# Changing an antibody Fv at its interface with TusB

An arginine stands out on one strand of the site considered here, a surface otherwise rich in aspartate and glutamate. It belongs to the target, the sulfurtransferase complex subunit TusB from Methanobacterium. All structures and shifts in binding below were predicted, not measured.

Target sequence: MNIAFLVTKTPQEVSFKNFVQILKLYSDEHQIHLYLIGNGVYASVPGHDYTSLIAQDGTNLRISAFSGDLKARSISSSRMISSVEIFDNYDELVVDLMEKTDQVFSF

Starting antibody Fv: VH: EVQLVESGGGLVQPDGSLRLSCAVSGYTFTSKDRMNWIRQTPGKGLEWVASVNIEGWAQYNPSVKGRITISRDGSKNTFYLQMNSLRAEDTAVYYCAKRKSRLIPPRFDVWGQGTLVTVSS VL: DIQLTQSPSSLSASVGDRVTITCRASKSLLGKKYSDLNWYQQKPGRAPKLLIYAASTLQSGVPSRFSGSGSGTHFTLTISSLQPEDFATYYCQQDWRLPWTFGQGTKVEIK

The predicted pose of the binder on its target:
């Protein structure tokens, strides 16, 4: 299945820990697209407990962060984990959810 | 008709700098578009270098991070690739290419003709 | 990074031949409806030209003798009846994960 995770919380929040637990249940058997939006964009910056999960190579995990939320928090692209893609509008997210995604989790 | 035209290539000394331009005609970039630079060498083939949106949000191939900056003029129809501390391995044909980032599935649908950068002492 | 390996690296063929080129990804590119794999044609001294996107979707203006298939890690480009203008180098390219990567190319030459 293709599964989308909408992550709105920082790596330091309990909801993020819950997201990681659910992600681990699905990541070996499914294609995962992780959308970092709102405060979730902080997960794109290295130095938190889940940095290696985000930065890992060779997984079925695709990761995107919203440029509007990055700009609002003064996170430049040079500070980001290199595997994190930037998307520029919510229309891209909506199209992906409607056309490519079988199941959505929100945190 | 969308056209992309690169310019600014040429011969440059090692550790030198060069700025490439990509002029866009027949299309006005919006907040939903990204411009990309892709380079081609005989040894490494085609390599994605960088992308930028009209607000200046850029991403880079790790292989060029710290030496290359992609940017946009305030005109919204011209994009630049600033290359610093140039090395022999940067010798390539540099293309600008438009990526369909608003629509699934993604692809590089329009390319310029390319501009040659030669780094030699 | 996701590596793309094409086979063969080069081939010789005659006009009218069926040509098949393969692309193998080091990681799965499987999507719900399609895989994020594209094919480009490049003639000497020219920029790459998009032929196929989403593994099997023909770009507007591309002749129907070109077709793509495959999913996951194994993809093919087929030219059903090779024409003189099809002698070129062909590249696969993945849009699954940054950095975007290209296959090493397959050169199709006249026999």
């Amino acid at each position: 299945m293709n599964i989308a995770f909408l992550v709105t919380k920082t790596p330091q929040e309990v909801s993020f820990k819950n997201f990681v637990q659910i992600l681990k249940l699905y990541s070996d058997e499914h294609q995962i697209h992780l959308y970092l939006i709102g405060n979730g964009v902080y997960a794109s910056v290295p130095g938190h407990d889940y940095t290696s999960l985000i930065a890992q190579d060779g997984t079925n995990l695709r990761i995107s962060a919203f440029s509007g939320d990055l700009k609002a928090r003064s996170i430049s692209s040079s500070r980001m984990i290199s595997s994190v893609e930037i998307f520029d509008n919510y229309d891209e997210l909506v199209v992906d959810l409607m056309e490519k995604t079988d199941q959505v989790f929100s945190f | 008709e969308v056209q992309l035209v690169e310019s600014g290539g040429g011969l440059v000394q090692p550790d030198g700098s060069l700025r490439l331009s990509c002029a866009v005609s027949g299309y006005t970039f919006t907040s939903k578009d990204r411009m990309n630079w892709i380079r081609q060498t005989p040894g490494k083939g085609l390599e994605w270098v960088a992308s930028v949106n009209i607000e200046g949000w850029a991403q880079y191939n790790p292989s060029v991070k710290g030496r290359i900056t992609i940017s946009r003029d305030g005109s919204k129809n011209t994009f630049y690739l600033q290359m610093n501390s140039l090395r022999a391995e940067d010798t390539a044909v540099y293309y600008c290419a438009k990526r369909k980032s608003r629509l699934i599935p993604p692809r590089f649908d329009v390319w310029g003709q390319g501009t040659l950068v030669t780094v030699s002492s | 990074d996701i590596q793309l390996t094409q086979s063969p690296s080069s081939l010789s063929a005659s006009v009218g031949d069926r040509v098949t080129i393969t692309c193998r990804a080091s990681k799965s590119l499987l999507g719900k409806k399609y895989s994020d794999l594209n094919w480009y044609q490049q003639k000497p001294g020219r920029a790459p030209k998009l032929l196929i996107y989403a593994a099997s979707t023909l770009q507007s203006g591309v002749p129907s003798r070109f077709s793509g298939s495959g999913s996951g890690t194994h993809f093919t480009l087929t030219i059903s009846s090779l024409q003189p203008e099809d002698f070129a180098t062909y590249y696969c390219q993945q849009d699954w994960r940054l950095p975007w990567t290209f296959g090493q190319g397959t050169k199709v030459e006249i026999k």

The prefixes H: and L: mark the binder's heavy and light chains; unprefixed residues are the target's. Numbering runs sequentially along each chain.

## Design 1: H:Asp33 to Glu, L:Lys32 to Glu, L:Trp96 to Tyr

Initially, H:Asp33 had no steady contact, L:Lys32 lay against Glu99 and Lys100 and hydrogen-bonded to the Thr101 backbone, and the L:Trp96 backbone bonded to Arg62. Once the changes were introduced, the predicted interaction weakened greatly. No reliable pose emerged to explain the loss.

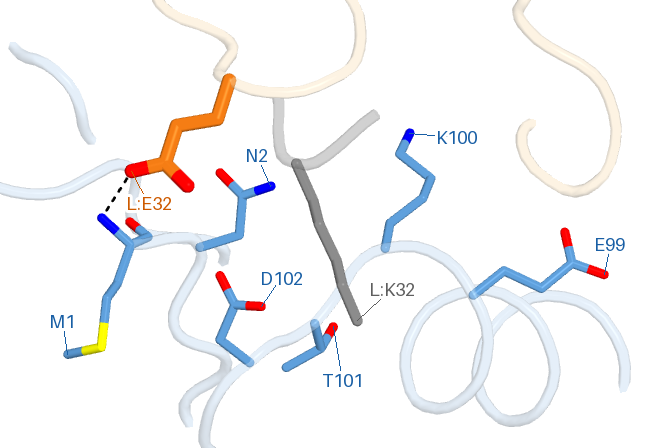
L:Lys32 to Glu near Glu99, Lys100 and Asp102, with the old side chain gray, the new one orange and target residues blue. Here and below, any dashes link polar atoms that lie close in one sampled model; only those that persist from model to model count as bonds in the text.

## Design 2: L:Lys32 to Arg, L:Tyr34 to Lys

Both original residues rested against Lys100. With the changes in place, predicted binding stayed about level, and the starting design was kept. The pose shifted: L:Arg32 hydrogen-bonded to His33 and formed a salt bridge with Asp96, while L:Lys34 had no steady partner. Bonds gained and lost elsewhere may have balanced.

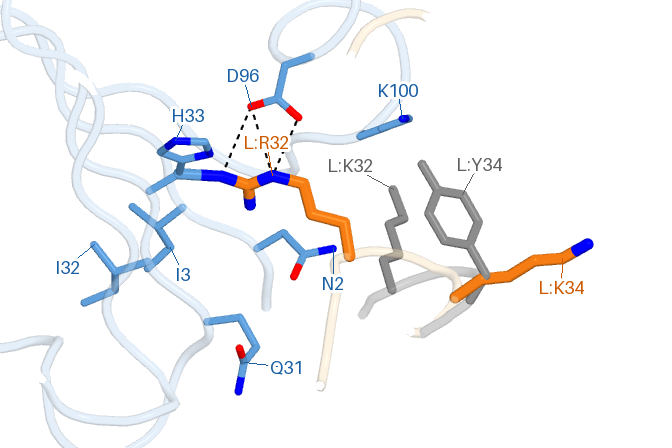
L:Lys32 to Arg and L:Tyr34 to Lys near His33, Asp96 and Lys100, with the old binder overlaid on the new pose.

## Design 3: H:Ile104 to Val, L:Ser28 to Gly

H:Ile104 made no lasting contact, and L:Ser28 only grazed Gln31. Judged against the best design so far, this variant's predicted hold was looser. Contacts at both positions were unchanged and did not explain the result.

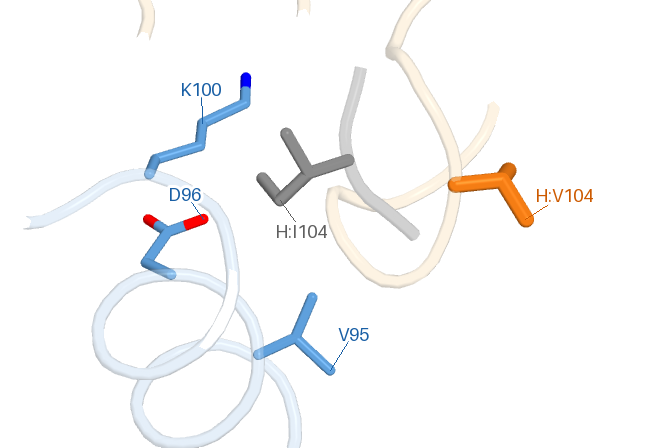
H:Ile104 to Val, shown with Val95, Asp96 and Lys100.

## Design 4: L:Ser28 to Trp, L:Leu30 to His, L:Lys32 to Arg

L:Ser28 and L:Leu30 brushed Gln31 and Asn2 respectively, while L:Lys32 met Glu99, Lys100 and Thr101. The computed verdict was a loss. L:Arg32 gained a salt bridge to Asp102, but the two new rings scarcely reached the target, perhaps burdening the loop without adding useful packing.

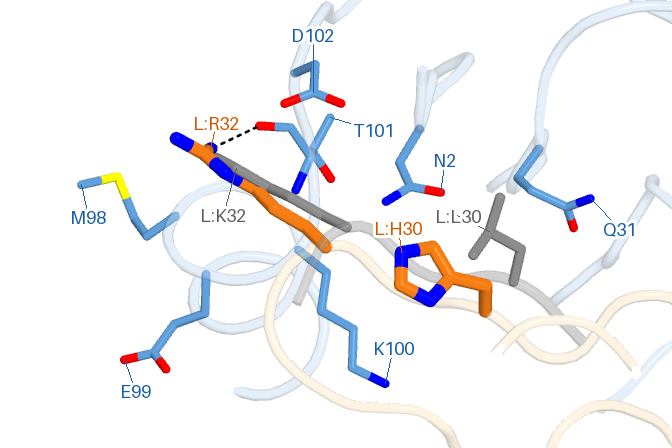
L:Lys32 to Arg and L:Leu30 to His near Asn2, Gln31 and Asp102.

## Design 5: H:Arg34 to Lys, H:Leu103 to Ala, L:Gly31 to Thr

H:Arg34 formed a salt bridge with Asp88, H:Leu103 had no steady contact, and L:Gly31 grazed Asn2. The prediction marked this as probably a better binder, and all three changes were carried forward.

H:Lys34 bonded to the Ile86 backbone, H:Ala103 settled against Glu92 and Val95, and L:Thr31 touched the target only lightly. Elsewhere, L:Arg97 gained bonds to Asp57 and the Thr59 backbone. The small alanine may have let its loop approach the helix, though no single change could be credited.

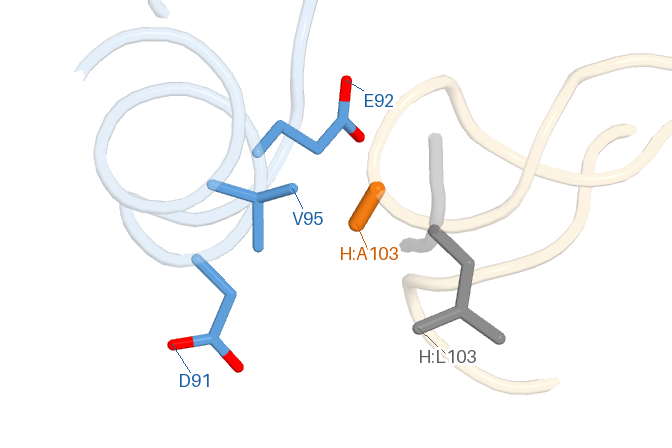
H:Leu103 to Ala beside Asp91, Glu92 and Val95.

## Design 6: H:Trp57 to Leu

The tryptophan spread across Ser67, Leu70, Lys71, Ile75, Ser76, Ser77 and Ile86. Once leucine was introduced, the predicted interaction strengthened, and the change was kept.

H:Leu57 covered a smaller patch comprising Ser67, Leu70 and Ile86. Because this change came alone, the gain belonged to it. A compact aliphatic side chain probably fitted this partly hydrophobic patch better than a broad, rigid indole, despite touching less of the target.

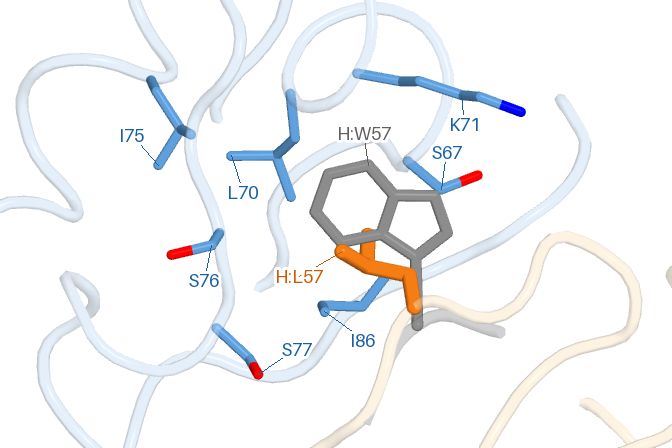
H:Trp57 to Leu among Ser67, Leu70, Lys71 and Ile86.

## Design 7: L:Lys27 to Tyr, L:Thr31 to Ser

L:Lys27 lay against Gly58, and L:Thr31 now against Lys100. With the pair of changes in place, predicted binding rose, giving a new best design so far.

L:Tyr27 covered Gly58 and Thr59 and hydrogen-bonded to the Gly58 backbone, while L:Ser31 stayed on Lys100. Glycine leaves the main chain accessible, which plausibly suited a flat ring bearing a hydroxyl, although the two changes were not separated.

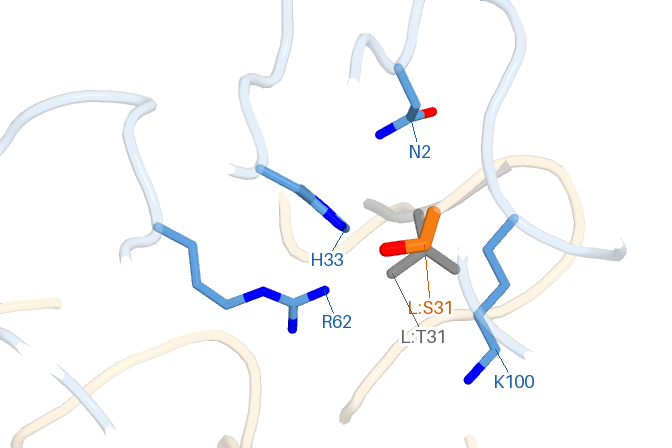
L:Thr31 to Ser near Asn2, His33, Arg62 and Lys100.

## Design 8: H:Lys34 to Val, L:Arg97 to Trp, L:Leu98 to Tyr

H:Lys34 bonded to the Ile86 backbone, and L:Leu98 touched Glu85. L:Arg97 paired with Asp57 and bonded to the backbones of Thr59 and Leu61. Against the best design so far, the modelled hold was far looser. The variant could not be placed reliably; removing two charged hydrogen-bond donors was a possible cause.

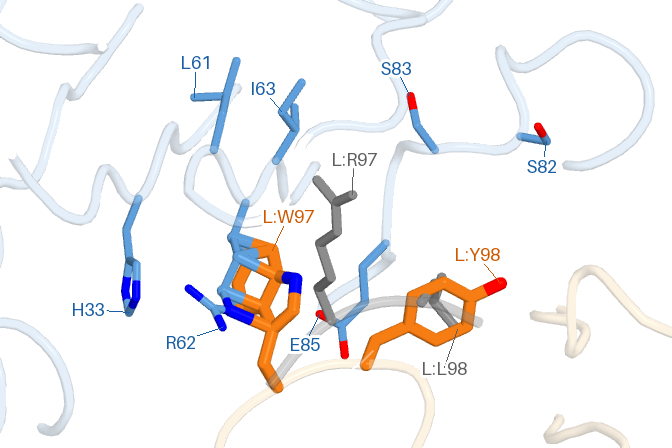
L:Arg97 to Trp and L:Leu98 to Tyr near Leu61, Arg62 and Glu85.

## Design 9: L:Ser28 to Tyr, L:Arg97 to Lys, L:Leu98 to Phe

The L:Ser28 backbone bonded to Gln31, L:Arg97 linked Asp57, Thr59 and Leu61, and L:Leu98 met Glu85. The predicted verdict was a loss.

L:Tyr28 lost the Gln31 bond, while L:Phe98 remained on Glu85. L:Lys97 kept the Leu61 bond but released Asp57 and Thr59, suggesting that positive charge alone could not replace arginine's branched array of donors.

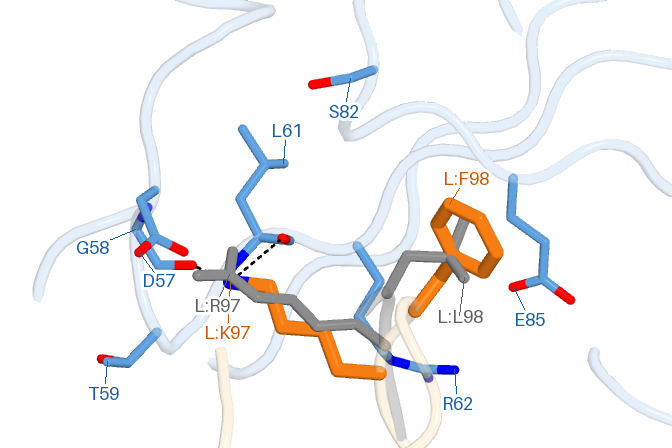
L:Arg97 to Lys and L:Leu98 to Phe near Asp57, Thr59, Leu61 and Glu85.

## Design 10: H:Asp33 to Asn, H:Leu57 to Phe, L:Lys32 to Asp

H:Asp33 grazed Asp88, H:Leu57 occupied the Leu70 patch, and L:Lys32 by now formed a salt bridge with Asp102. By prediction, this was probably a worse binder.

H:Phe57 touched the same residues as leucine, but neither H:Asn33 nor L:Asp32 held a steady contact. Reversing the charge near Asp102 probably contributed to the loss.

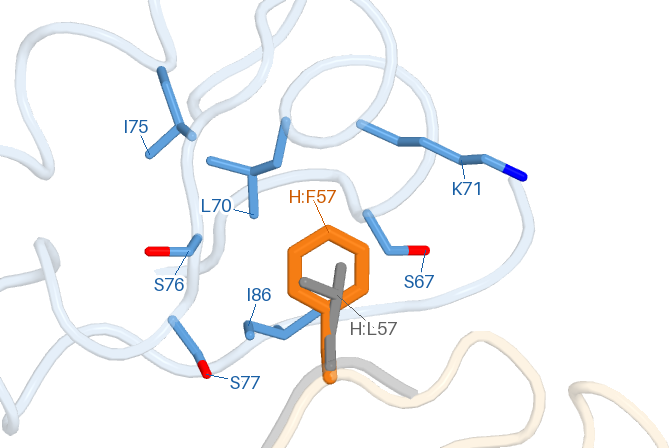
H:Leu57 to Phe among Ser67, Leu70, Lys71 and Ile86.

## Design 11: H:Ala58 to Val

The alanine bonded to Ser77 through its backbone. Once valine was introduced, the predicted interaction persisted essentially unaltered, so alanine stayed. Valine kept the bond and added packing against Ser77, suggesting that the main chain did the useful work here.

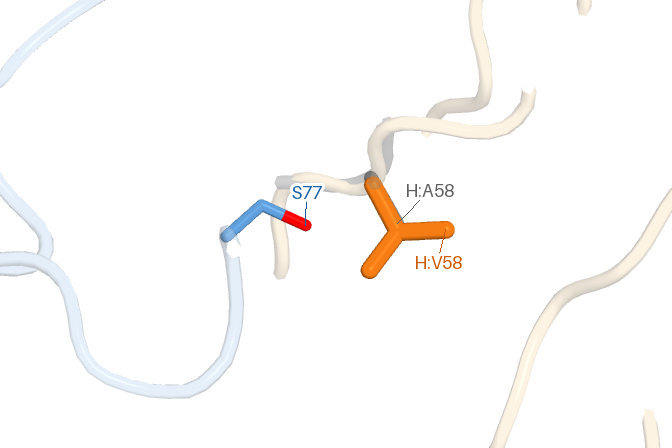
H:Ala58 to Val beside Ser77.

## Design 12: H:Ser31 to Asn

The serine bonded to Asn89 through both backbone and side chain. With asparagine in place, computed binding stayed roughly level, and serine was retained. The backbone bond survived, and packing on Asn89 apparently made up for the lost side-chain bond.

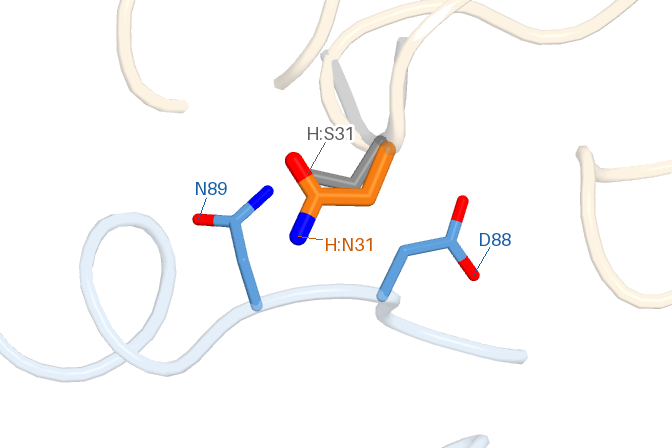
H:Ser31 to Asn beside Asp88 and Asn89.

## Design 13: H:Ala58 to His, L:Lys32 to Gln, L:Trp96 to Asp

H:Ala58 bonded to Ser77, L:Lys32 paired with Asp102, and L:Trp96 lay across Gln31, Asn60, Leu61 and Arg62. Compared with the best design so far, the predicted hold was much looser. No dependable pose was found, so any cost of losing the indole or the salt bridge remained an inference.

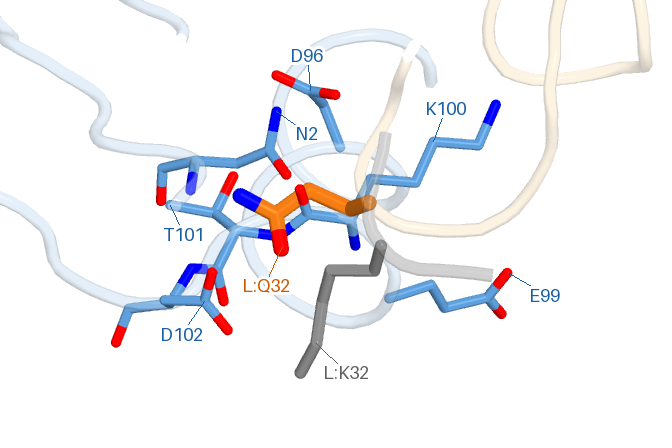
L:Lys32 to Gln near Asn2, Lys100 and Asp102, with the variant overlaid on the earlier pose.

## Design 14: L:Lys32 to His, L:Trp96 to Gln, L:Arg97 to Tyr

L:Lys32 and L:Arg97 paired with Asp102 and Asp57 respectively, while L:Trp96 covered the Arg62 strand. The computed verdict was a large loss.

Both salt bridges disappeared, as did one between L:Asp36 and Arg62. L:Gln96 kept the backbone bond to Arg62 without the packing. A new bond from L:Tyr97 to Gln31 apparently could not offset these combined losses.

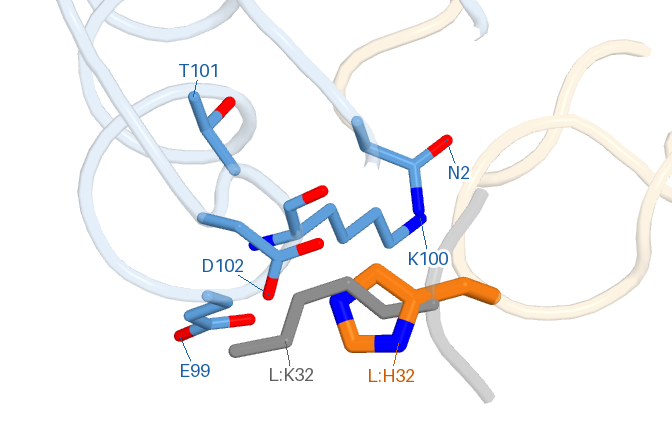
L:Lys32 to His near Asn2, Lys100 and Asp102.

## Design 15: H:Ala58 to Gln, L:Tyr27 to Thr, L:Ser31 to Tyr

H:Ala58 bonded to Ser77, L:Tyr27 covered Gly58 and Thr59, and L:Ser31 touched Lys100. The prediction indicated that this was probably a much worse binder.

H:Gln58 added a bond to Ser77, and L:Tyr31 packed widely and bonded to Asp96. However, L:Thr27 lost Gly58, and L:Trp96 lost its Leu61 contact and its bond to Arg62. The bulky new tyrosine may have made its contacts at its neighbours' expense.

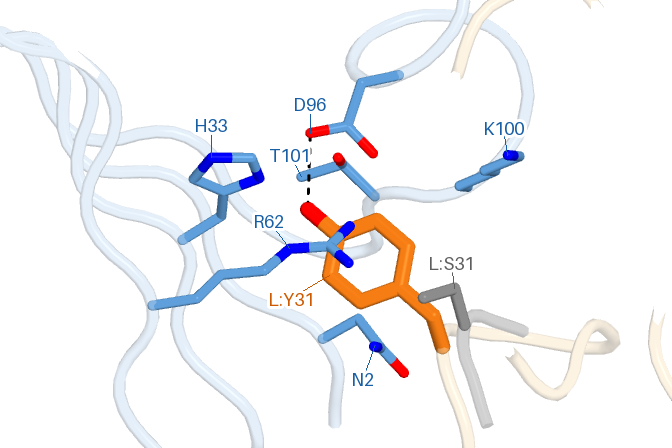
L:Ser31 to Tyr among His33, Arg62, Asp96 and Lys100.

## Design 16: H:Ser31 to Asn, L:Asp36 to Arg, L:Trp96 to Tyr

H:Ser31 bonded to Asn89, while L:Asp36 and L:Trp96 both engaged Arg62. Once these changes were introduced, the predicted interaction weakened sharply, and no trustworthy pose remained. Since H:Asn31 alone had been neutral, the light-chain changes were the likelier causes, perhaps through repulsion from Arg62 and reduced aromatic packing.

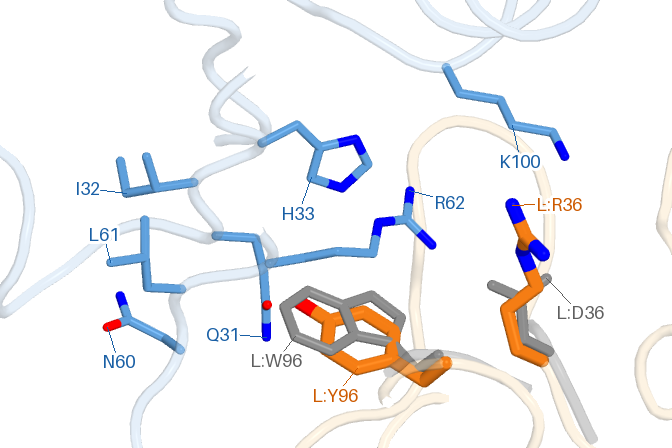
L:Trp96 to Tyr and L:Asp36 to Arg near Gln31, Leu61 and Arg62, with the variant overlaid on the earlier pose.

## The resulting design and what TusB favored

Design 7 was the best overall, with predicted binding far better than at the start. It carried H:Arg34 to Lys, H:Trp57 to Leu, H:Leu103 to Ala, L:Lys27 to Tyr and L:Gly31 to Ser.

Final sequence: VH: EVQLVESGGGLVQPDGSLRLSCAVSGYTFTSKDKMNWIRQTPGKGLEWVASVNIEGLAQYNPSVKGRITISRDGSKNTFYLQMNSLRAEDTAVYYCAKRKSRAIPPRFDVWGQGTLVTVSS VL: DIQLTQSPSSLSASVGDRVTITCRASYSLLSKKYSDLNWYQQKPGRAPKLLIYAASTLQSGVPSRFSGSGSGTHFTLTISSLQPEDFATYYCQQDWRLPWTFGQGTKVEIK

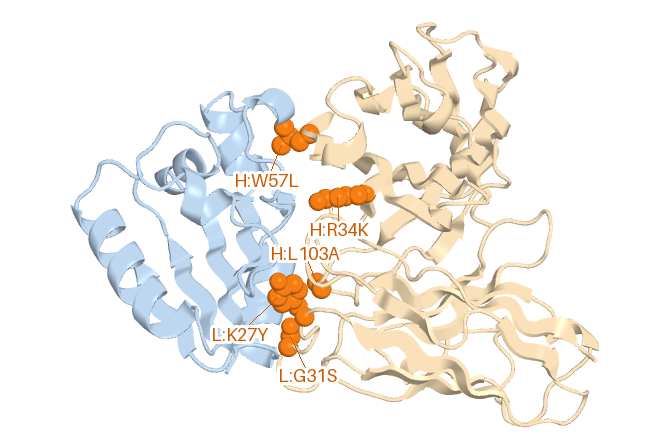
The final complex, with the target pale blue, the binder pale orange and side chains that differ from the start as orange spheres.

On the light chain, the predictions favored a close fit around Arg62 and the preceding loop: a broad indole at L:Trp96, a carboxylate at L:Asp36, the branched donors of L:Arg97 and a hydroxyl-bearing ring at L:Tyr27. They also favored a positive L:Lys32 facing Asp102 and a small L:Ser31. On the heavy chain, they favored aliphatic H:Leu57 against Leu70 and Ile86, a donor at H:Lys34 and a small H:Ala103 against the helix. Only the leucine's benefit was isolated; the other preferences were inferred from grouped changes.

Modest substitutions at H:Ser31 and H:Ala58 made little predicted difference. The predictions argued against reversing charges at L:Lys32 or L:Asp36, replacing L:Trp96 or L:Arg97, and adding large rings at L:Ser28 or L:Ser31.